# Substitutions in a nanobody designed against an immunity protein 35 domain-containing protein

The target, an immunity protein 35 domain-containing protein from Betaproteobacteria: MTLDLSAAKRLALEYLAEQQAQPGGVPCAIVDSRVVEDNEGWYFAYQSVEFLTTGDINASLVGNWPVFVSRDGLRVGPRRPDKLR

The starting binder, a nanobody of 124 residues: QVKLEESGGGLVQAGGSLRLSCAASERLLDSSLVAWFRQAPGAEREFVAVIILGDGKSYYADSVKGRFTISRDNAKVTVYLQMNNLKREDTAVYFCAVDTSRGFSIEAEDYDYWGQGTQVTVSS

The predicted pose of the binder on its target:
Amino acid sequence: MTLDLSAAKRLALEYLAEQQAQPGGVPCAIVDSRVVEDNEGWYFAYQSVEFLTTGDINASLVGNWPVFVSRDGLRVGPRRPDKLR
Amino acid sequence: QVKLEESGGGLVQAGGSLRLSCAASERLLDSSLVAWFRQAPGAEREFVAVIILGDGKSYYADSVKGRFTISRDNAKVTVYLQMNNLKREDTAVYFCAVDTSRGFSIEAEDYDYWGQGTQVTVSS
Repeated sequence: MTLDLSAAKRLALEYLAEQQAQPGGVPCAIVDSRVVEDNEGWYFAYQSVEFLTTGDINASLVGNWPVFVSRDGLRVGPRRPDKLR
Repeated sequence: QVKLEESGGGLVQAGGSLRLSCAASERLLDSSLVAWFRQAPGAEREFVAVIILGDGKSYYADSVKGRFTISRDNAKVTVYLQMNNLKREDTAVYFCAVDTSRGFSIEAEDYDYWGQGTQVTVSS
């Protein structure tokens, strides 16, 4: 089965919801204009809702690799995309 | 391979304005982040502003909100930093940086390509 972008995004959001439920987790949102695709799947950049809505840089997450979703949906989790040209 | 060149720095009196430019050697992807950082003598490099090229949404350090504006041209080859109401504490070397492949970050370590910097000096 090969996902489309909408389905992949739902999986990424489920992953983020699980992470947000951990101690110290904060609400996050995917930054749609930053989403990257390669031949293996999609990379969903995300950031705290507080930073995205208020611009308060103290609310910005750091070191948060995008959520990768493979085209078959079997791999979901943090992954660094290869550099684009 | 992307090369960045900052320009527009100089000496300006407090309360004055400057416009910095960051010219890229080639068109950048819509997904790219372009940011300005600055480094005062003896200090760590500090985030100033960032823009997402594709949608133009921008974010600012608290110290510059309301005074600085980041923008881009339609060709996505040049990004600008308009600096108004300059203060002595804005004195620094200003660097342009681009992230084409990482998440969404205001950390300098996450940016792949950097310019050489342009000096801004604000006198009283």

The site on the target includes hydrophobic helix residues (F51, L52, I57), strand residues such as V36 and Q47, and loops bearing the basic R34, R80, K83 and R85. Numbering is sequential along each chain and follows no antibody scheme. All structures and outcomes are computed, not measured. Each candidate is made from, and compared with, the best design so far, called the parent.

## E107R

E107R can be regarded as a predicted upgrade to binding, and is carried forward. The starting design cannot be placed reliably on the target, whereas this candidate docks with R107, in CDR3, against target V62. That contact alone does not explain why reversing the charge helps.

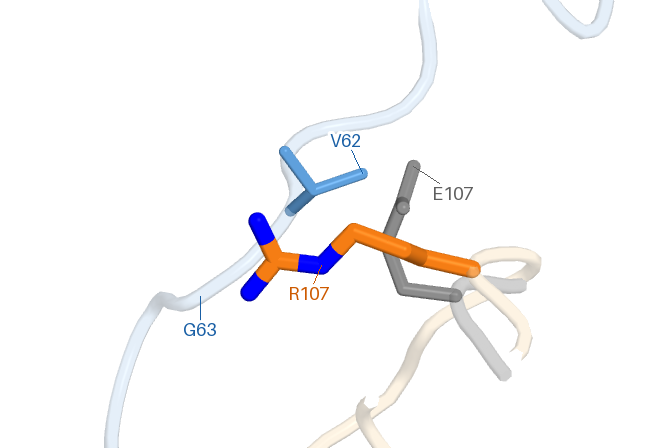
E107R near target V62 and G63, with the old side chain gray, the new one orange and target residues blue. In every panel, a dashed line is a polar contact in that particular model; the text counts only contacts that most of the models share.

## G103E

Following G103E, the target is expected to be bound far more weakly than by the parent. The backbone of G103, in CDR3, hydrogen-bonds to target R34, but the candidate finds no dependable placement. The position probably has little room for a side chain.

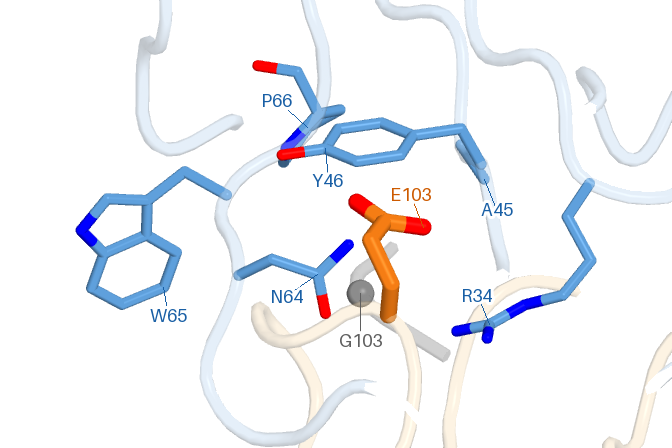
G103E among target R34, A45, N64 and P66.

## I52M

For I52M, the prediction is that binding deteriorates. I52, in CDR2, rests against target R34; with methionine, the docking becomes uncertain. A longer, more flexible chain may fit here less well than branched isoleucine.

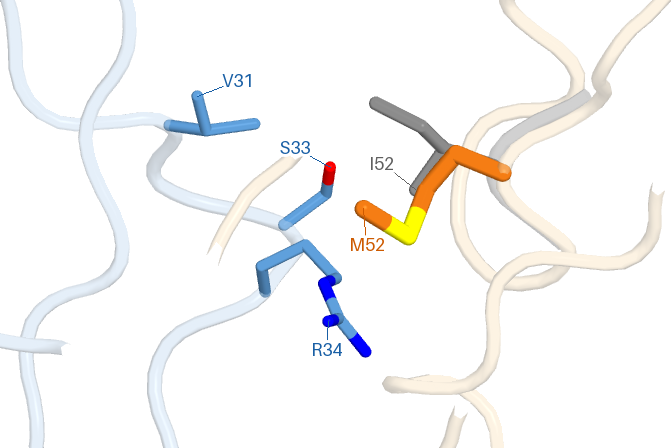
I52M beside target V31, S33 and R34.

## D110G

According to the structural model, D110G decreases binding. D110, in CDR3, only grazes target G63, which hardly explains why the candidate loses its defined orientation. Glycine may make the loop too flexible.

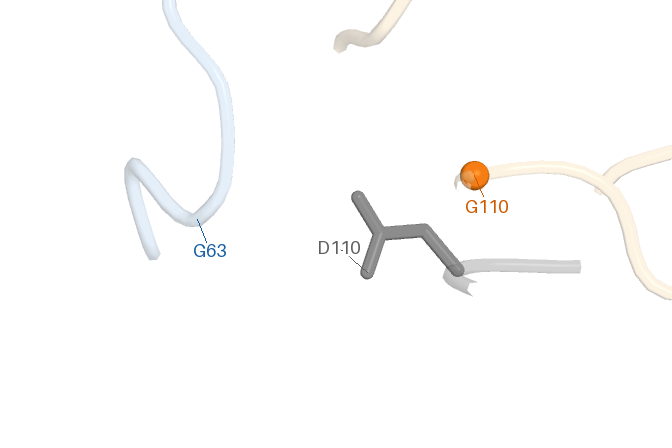
D110G near target G63.

## I106F

With I106F in place, the target is predicted to be engaged less well than by the parent. I106, in CDR3, nestles against target F51, I57 and S60, whereas the candidate yields no convincing complex. The patch is largely hydrophobic, but a rigid ring may be too bulky for it.

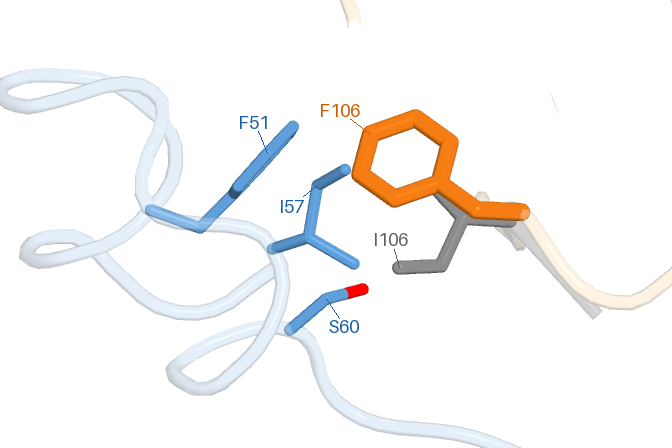
I106F with target F51, I57 and S60.

## T100E and I106L

Together, T100E and I106L amount to a large upgrade in predicted binding, and the candidate becomes the parent. In CDR3, T100 scarcely reaches target R85, while the longer, acidic E100 lies along it and forms a salt bridge. L106 keeps isoleucine's contacts with target F51, I57 and S60.

Elsewhere, binder E26 gains a salt bridge to target R85, and binder L29 meets target L84. Binder R102 leaves target V36 and P81 and approaches the like-charged R80, while binder D112 loses its salt bridge to target K83. Charge pairing at R85 plausibly drives the gain, although neither substitution is tested alone.

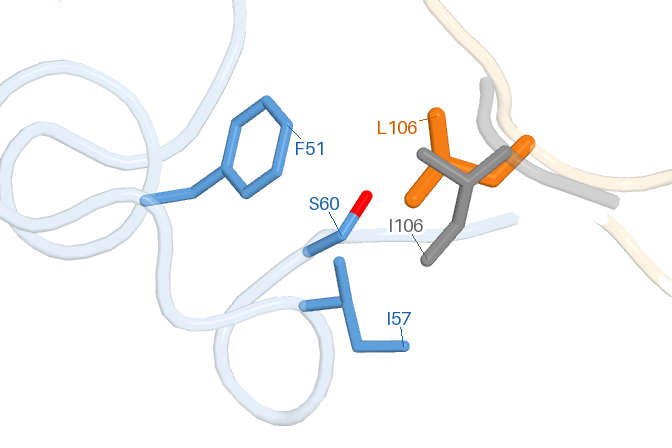
I106L with target F51, I57 and S60.

## L29F and S31T

After L29F and S31T, the target is expected to be bound better than by the parent, and both CDR1 substitutions are kept. F29 retains the contact with target L84 and extends to R85. T31 preserves serine's backbone hydrogen bond and packing with target R34 and also reaches V36. Each larger side chain appears to cover more surface, though their contributions cannot be separated.

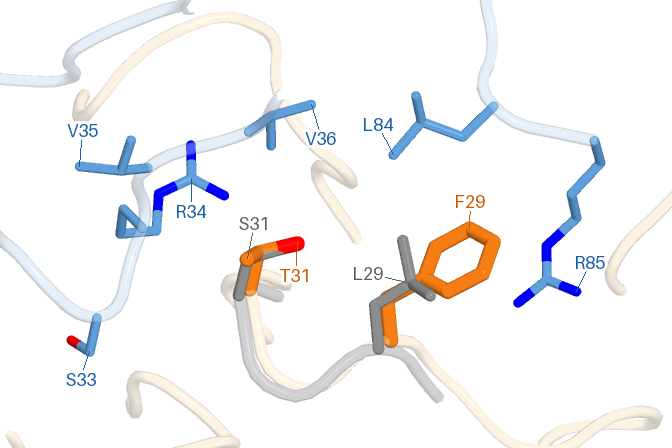
S31T and L29F with target R34, V36, L84 and R85.

## R102N

The conclusion for R102N is that computed binding improves, so it is retained. R102, in CDR3, touches target R80 and holds a positive charge near both R80 and K83. Neutral asparagine stays against R80 and hydrogen-bonds to it, apparently exchanging repulsion for a favorable polar contact.

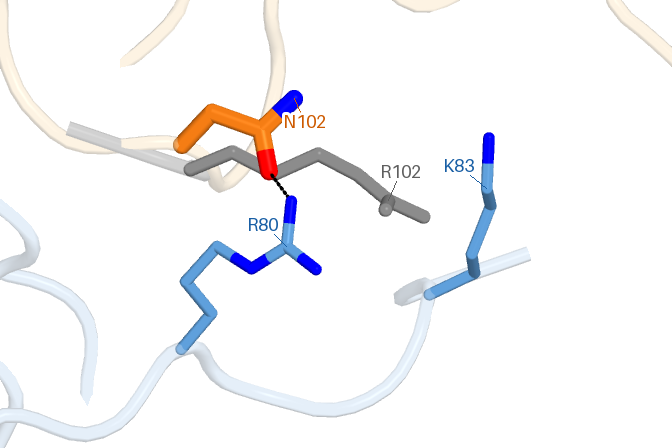
R102N beside target R80 and K83.

## L106W

In the model, L106W sharply decreases binding. Tryptophan keeps target I57 and S60, adds L61 and V62, and hydrogen-bonds to S60, but gives up F51. Binder F104 also loses its backbone hydrogen bond to target N64. The large ring seems to displace the loop, at a cost its new contacts do not repay.

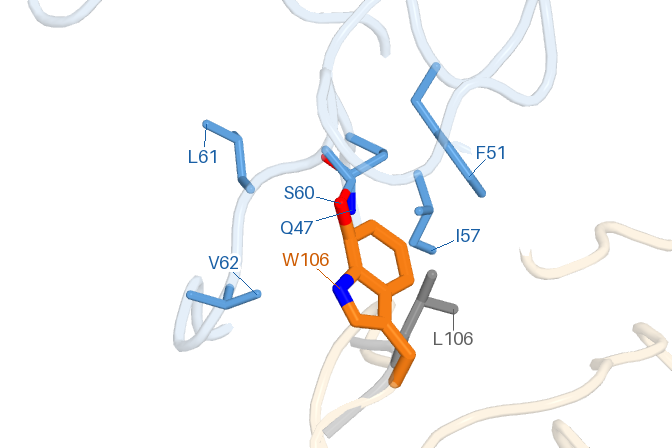
L106W among target F51, I57, S60, L61 and V62.

## G103S

With G103S, modelled engagement of the target is poorer than the parent's. The backbone hydrogen bond to target R34 disappears, and serine merely brushes R34, N64, P66 and R80, although binder F104 gains contact with R34. Even a small side chain appears to disturb the backbone here.

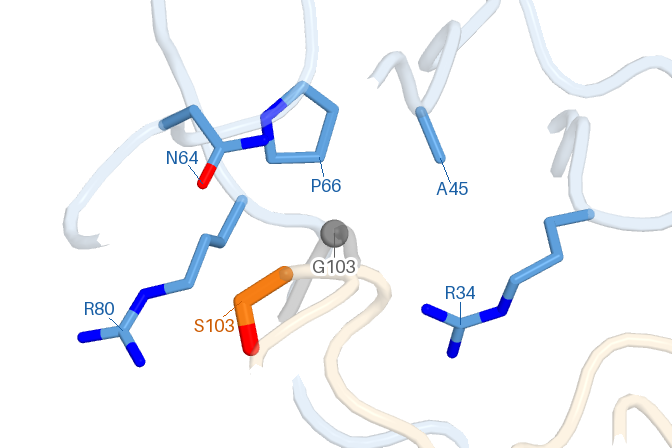
G103S among target R34, N64, P66 and R80.

## I52T and G103Y

I52T with G103Y represents a severe downgrade in predicted binding. Both original residues contact target R34, through packing and a backbone hydrogen bond respectively, and the candidate has no reliable docking. Crowding by tyrosine would fit the earlier results at 103, but the smaller, polar T52 may also contribute.

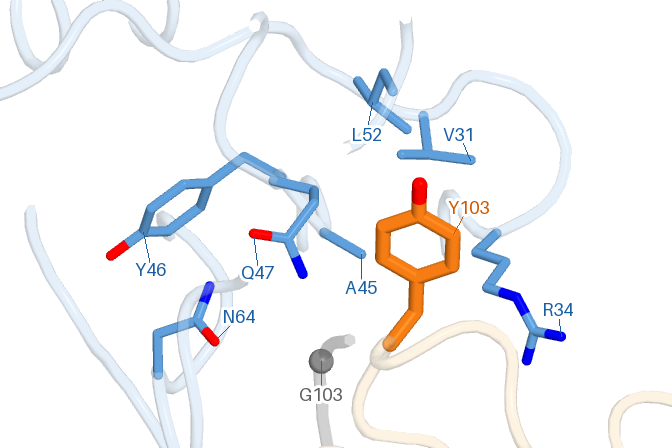
G103Y among target R34, Y46, Q47 and N64.

## E100W

Following E100W, the target is expected to be held less well than by the parent. The salt bridge and packing with target R85 vanish, and tryptophan finds no lasting partner. Binder V2, E26 and R27 also lose their hold on R85, while binder D112 gains contact with target K83. E100 may therefore position R85 for the surrounding binder residues.

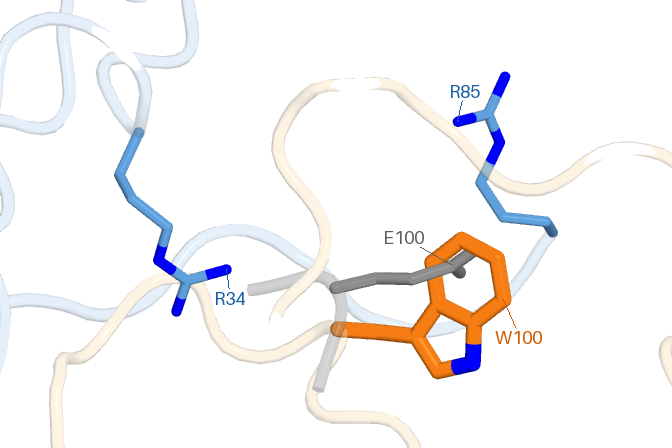
E100W with target R34 and R85.

## T31D and Y59H

For T31D with Y59H, the finding is that modelled binding deteriorates greatly. In the parent, T31 engages target R34 and V36, and Y59, in CDR2, lies against target F51 and L52. The candidate cannot be placed with confidence. Both substitutions may weaken nonpolar packing, and an acid near R34 evidently does not rescue the pair.

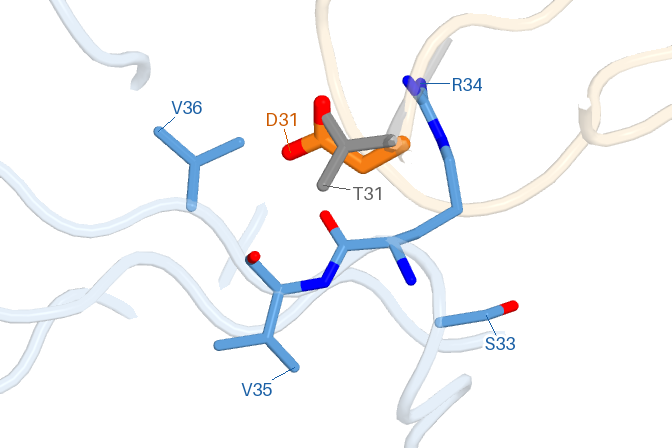
T31D, overlaid on the parent's pose, with target S33, R34, V35 and V36.

## R27K

According to the model, R27K leaves binding essentially unaffected, and the parent is unchanged. Either residue at this CDR1 position makes a backbone hydrogen bond to target R85, which probably explains why the exchange matters little.

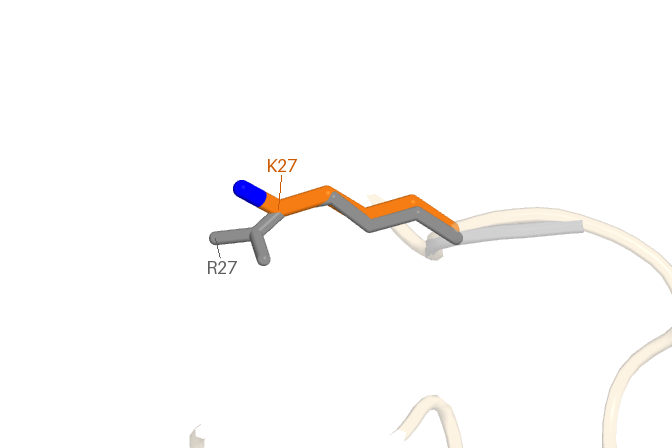
R27K, with no target residue near enough to be drawn.

## T31W and D55L

With T31W and D55L in place, predicted engagement falls far below the parent's. T31 ordinarily fits against target R34 and V36, while D55, in CDR2, touches and hydrogen-bonds to target S33. No trustworthy complex emerges for the candidate. Tryptophan may be too large, and leucine's side chain cannot hydrogen-bond; either could be responsible.

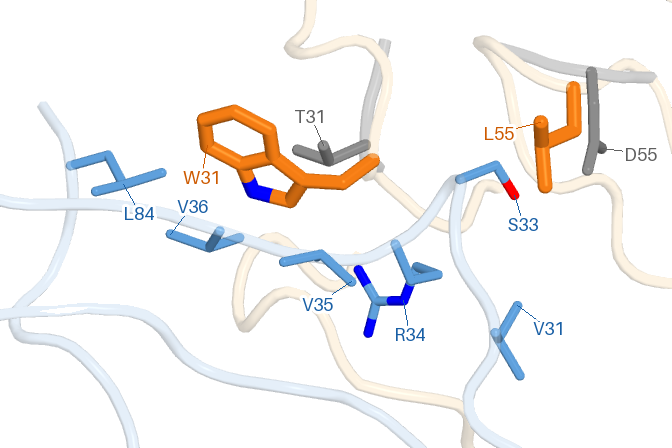
T31W and D55L, overlaid on the parent's pose, near target S33, R34 and V36.

## S32F

S32F is best read as a major downgrade in computed binding. S32, in CDR1, makes only glancing contact with target R34, yet phenylalanine leaves the docking unresolved. Lack of space for the ring is a likelier cause than loss of that contact.

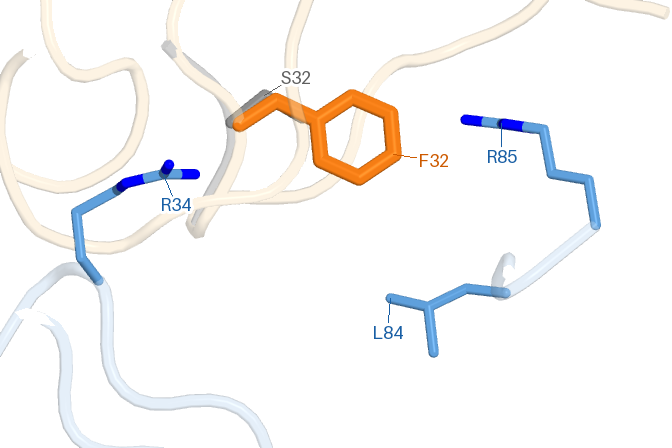
S32F, overlaid on the parent's pose, with target R34, L84 and R85.

## S101M

Following S101M, the target is predicted to be bound better than by the parent, and the substitution is adopted. S101, in CDR3, contacts target P81; methionine additionally reaches R34, V36, A45 and P66. Its flexible chain seems to fill a largely nonpolar recess, outweighing the loss of contact between binder I52 and target R34.

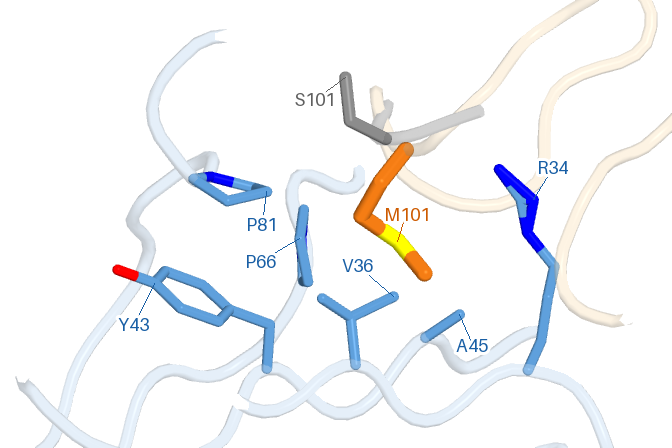
S101M among target R34, V36, A45, P66 and P81.

## G103L and D110I

The result for G103L with D110I is that predicted binding deteriorates steeply. L103 keeps the backbone hydrogen bond to target R34 and adds contacts with N64 and W65, while I110 loses aspartate's faint contact with target G63. Binder F104 gains target L52, but binder M101 withdraws from target R34, A45 and P66. Leucine may push methionine out of its recess, although an effect of I110 cannot be excluded.

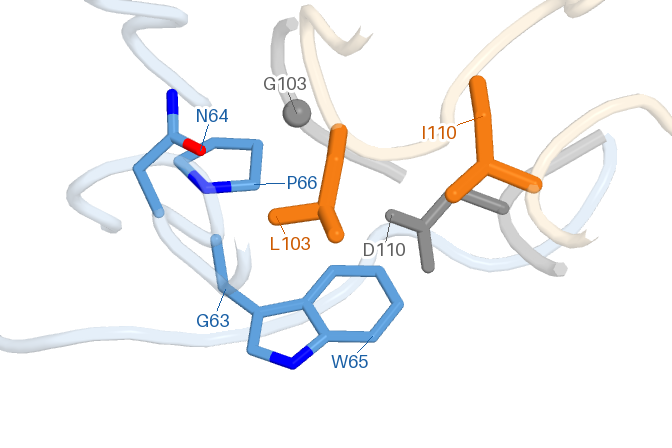
G103L and D110I with target G63, N64, W65 and P66.

## The final design and what the target favors

The best design carries L29F, S31T, T100E, S101M, R102N, I106L and E107R. It is predicted to bind far better than the starting nanobody, through a confidently modelled interface.

Its sequence: QVKLEESGGGLVQAGGSLRLSCAASERLFDTSLVAWFRQAPGAEREFVAVIILGDGKSYYADSVKGRFTISRDNAKVTVYLQMNNLKREDTAVYFCAVDEMNGFSLRAEDYDYWGQGTQVTVSS

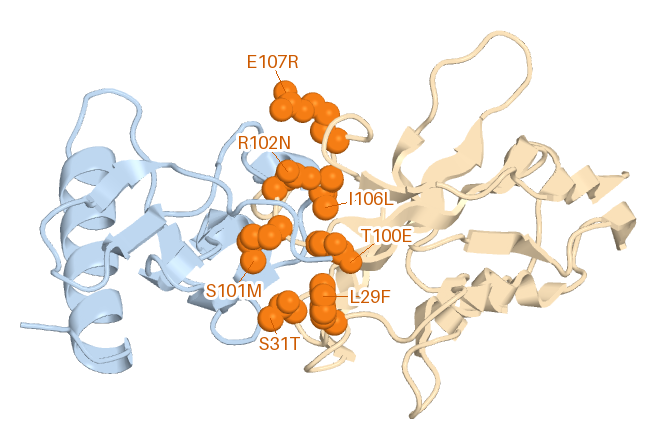
The final complex, with the target pale blue, the binder pale orange and side chains that differ from the start as orange spheres.

The predictions favor a binder that meets the target's basic loops with acidic or neutral polar side chains. Binder E26 and E100 pair with target R85, binder D99 with target R34, and binder N102 with target R80, where asparagine is preferred to arginine. This preference is local, since binder position 107, beside target V62, favors arginine over glutamate.

They also favor packing matched to the available space: flexible M101 near target V36 and P66, and aliphatic L106 against target F51 and I57, a helical surface also covered by binder F47, Y59 and F104. In CDR1, aromatic F29 and compact T31 are favored as a pair.

The predictions argue against any side chain at binder position 103, aromatic rings at 32, 100 or 106, methionine at 52 and glycine at 110. Added contacts appear worthwhile chiefly when they leave the backbone hydrogen bonds and close fit of CDR3 intact.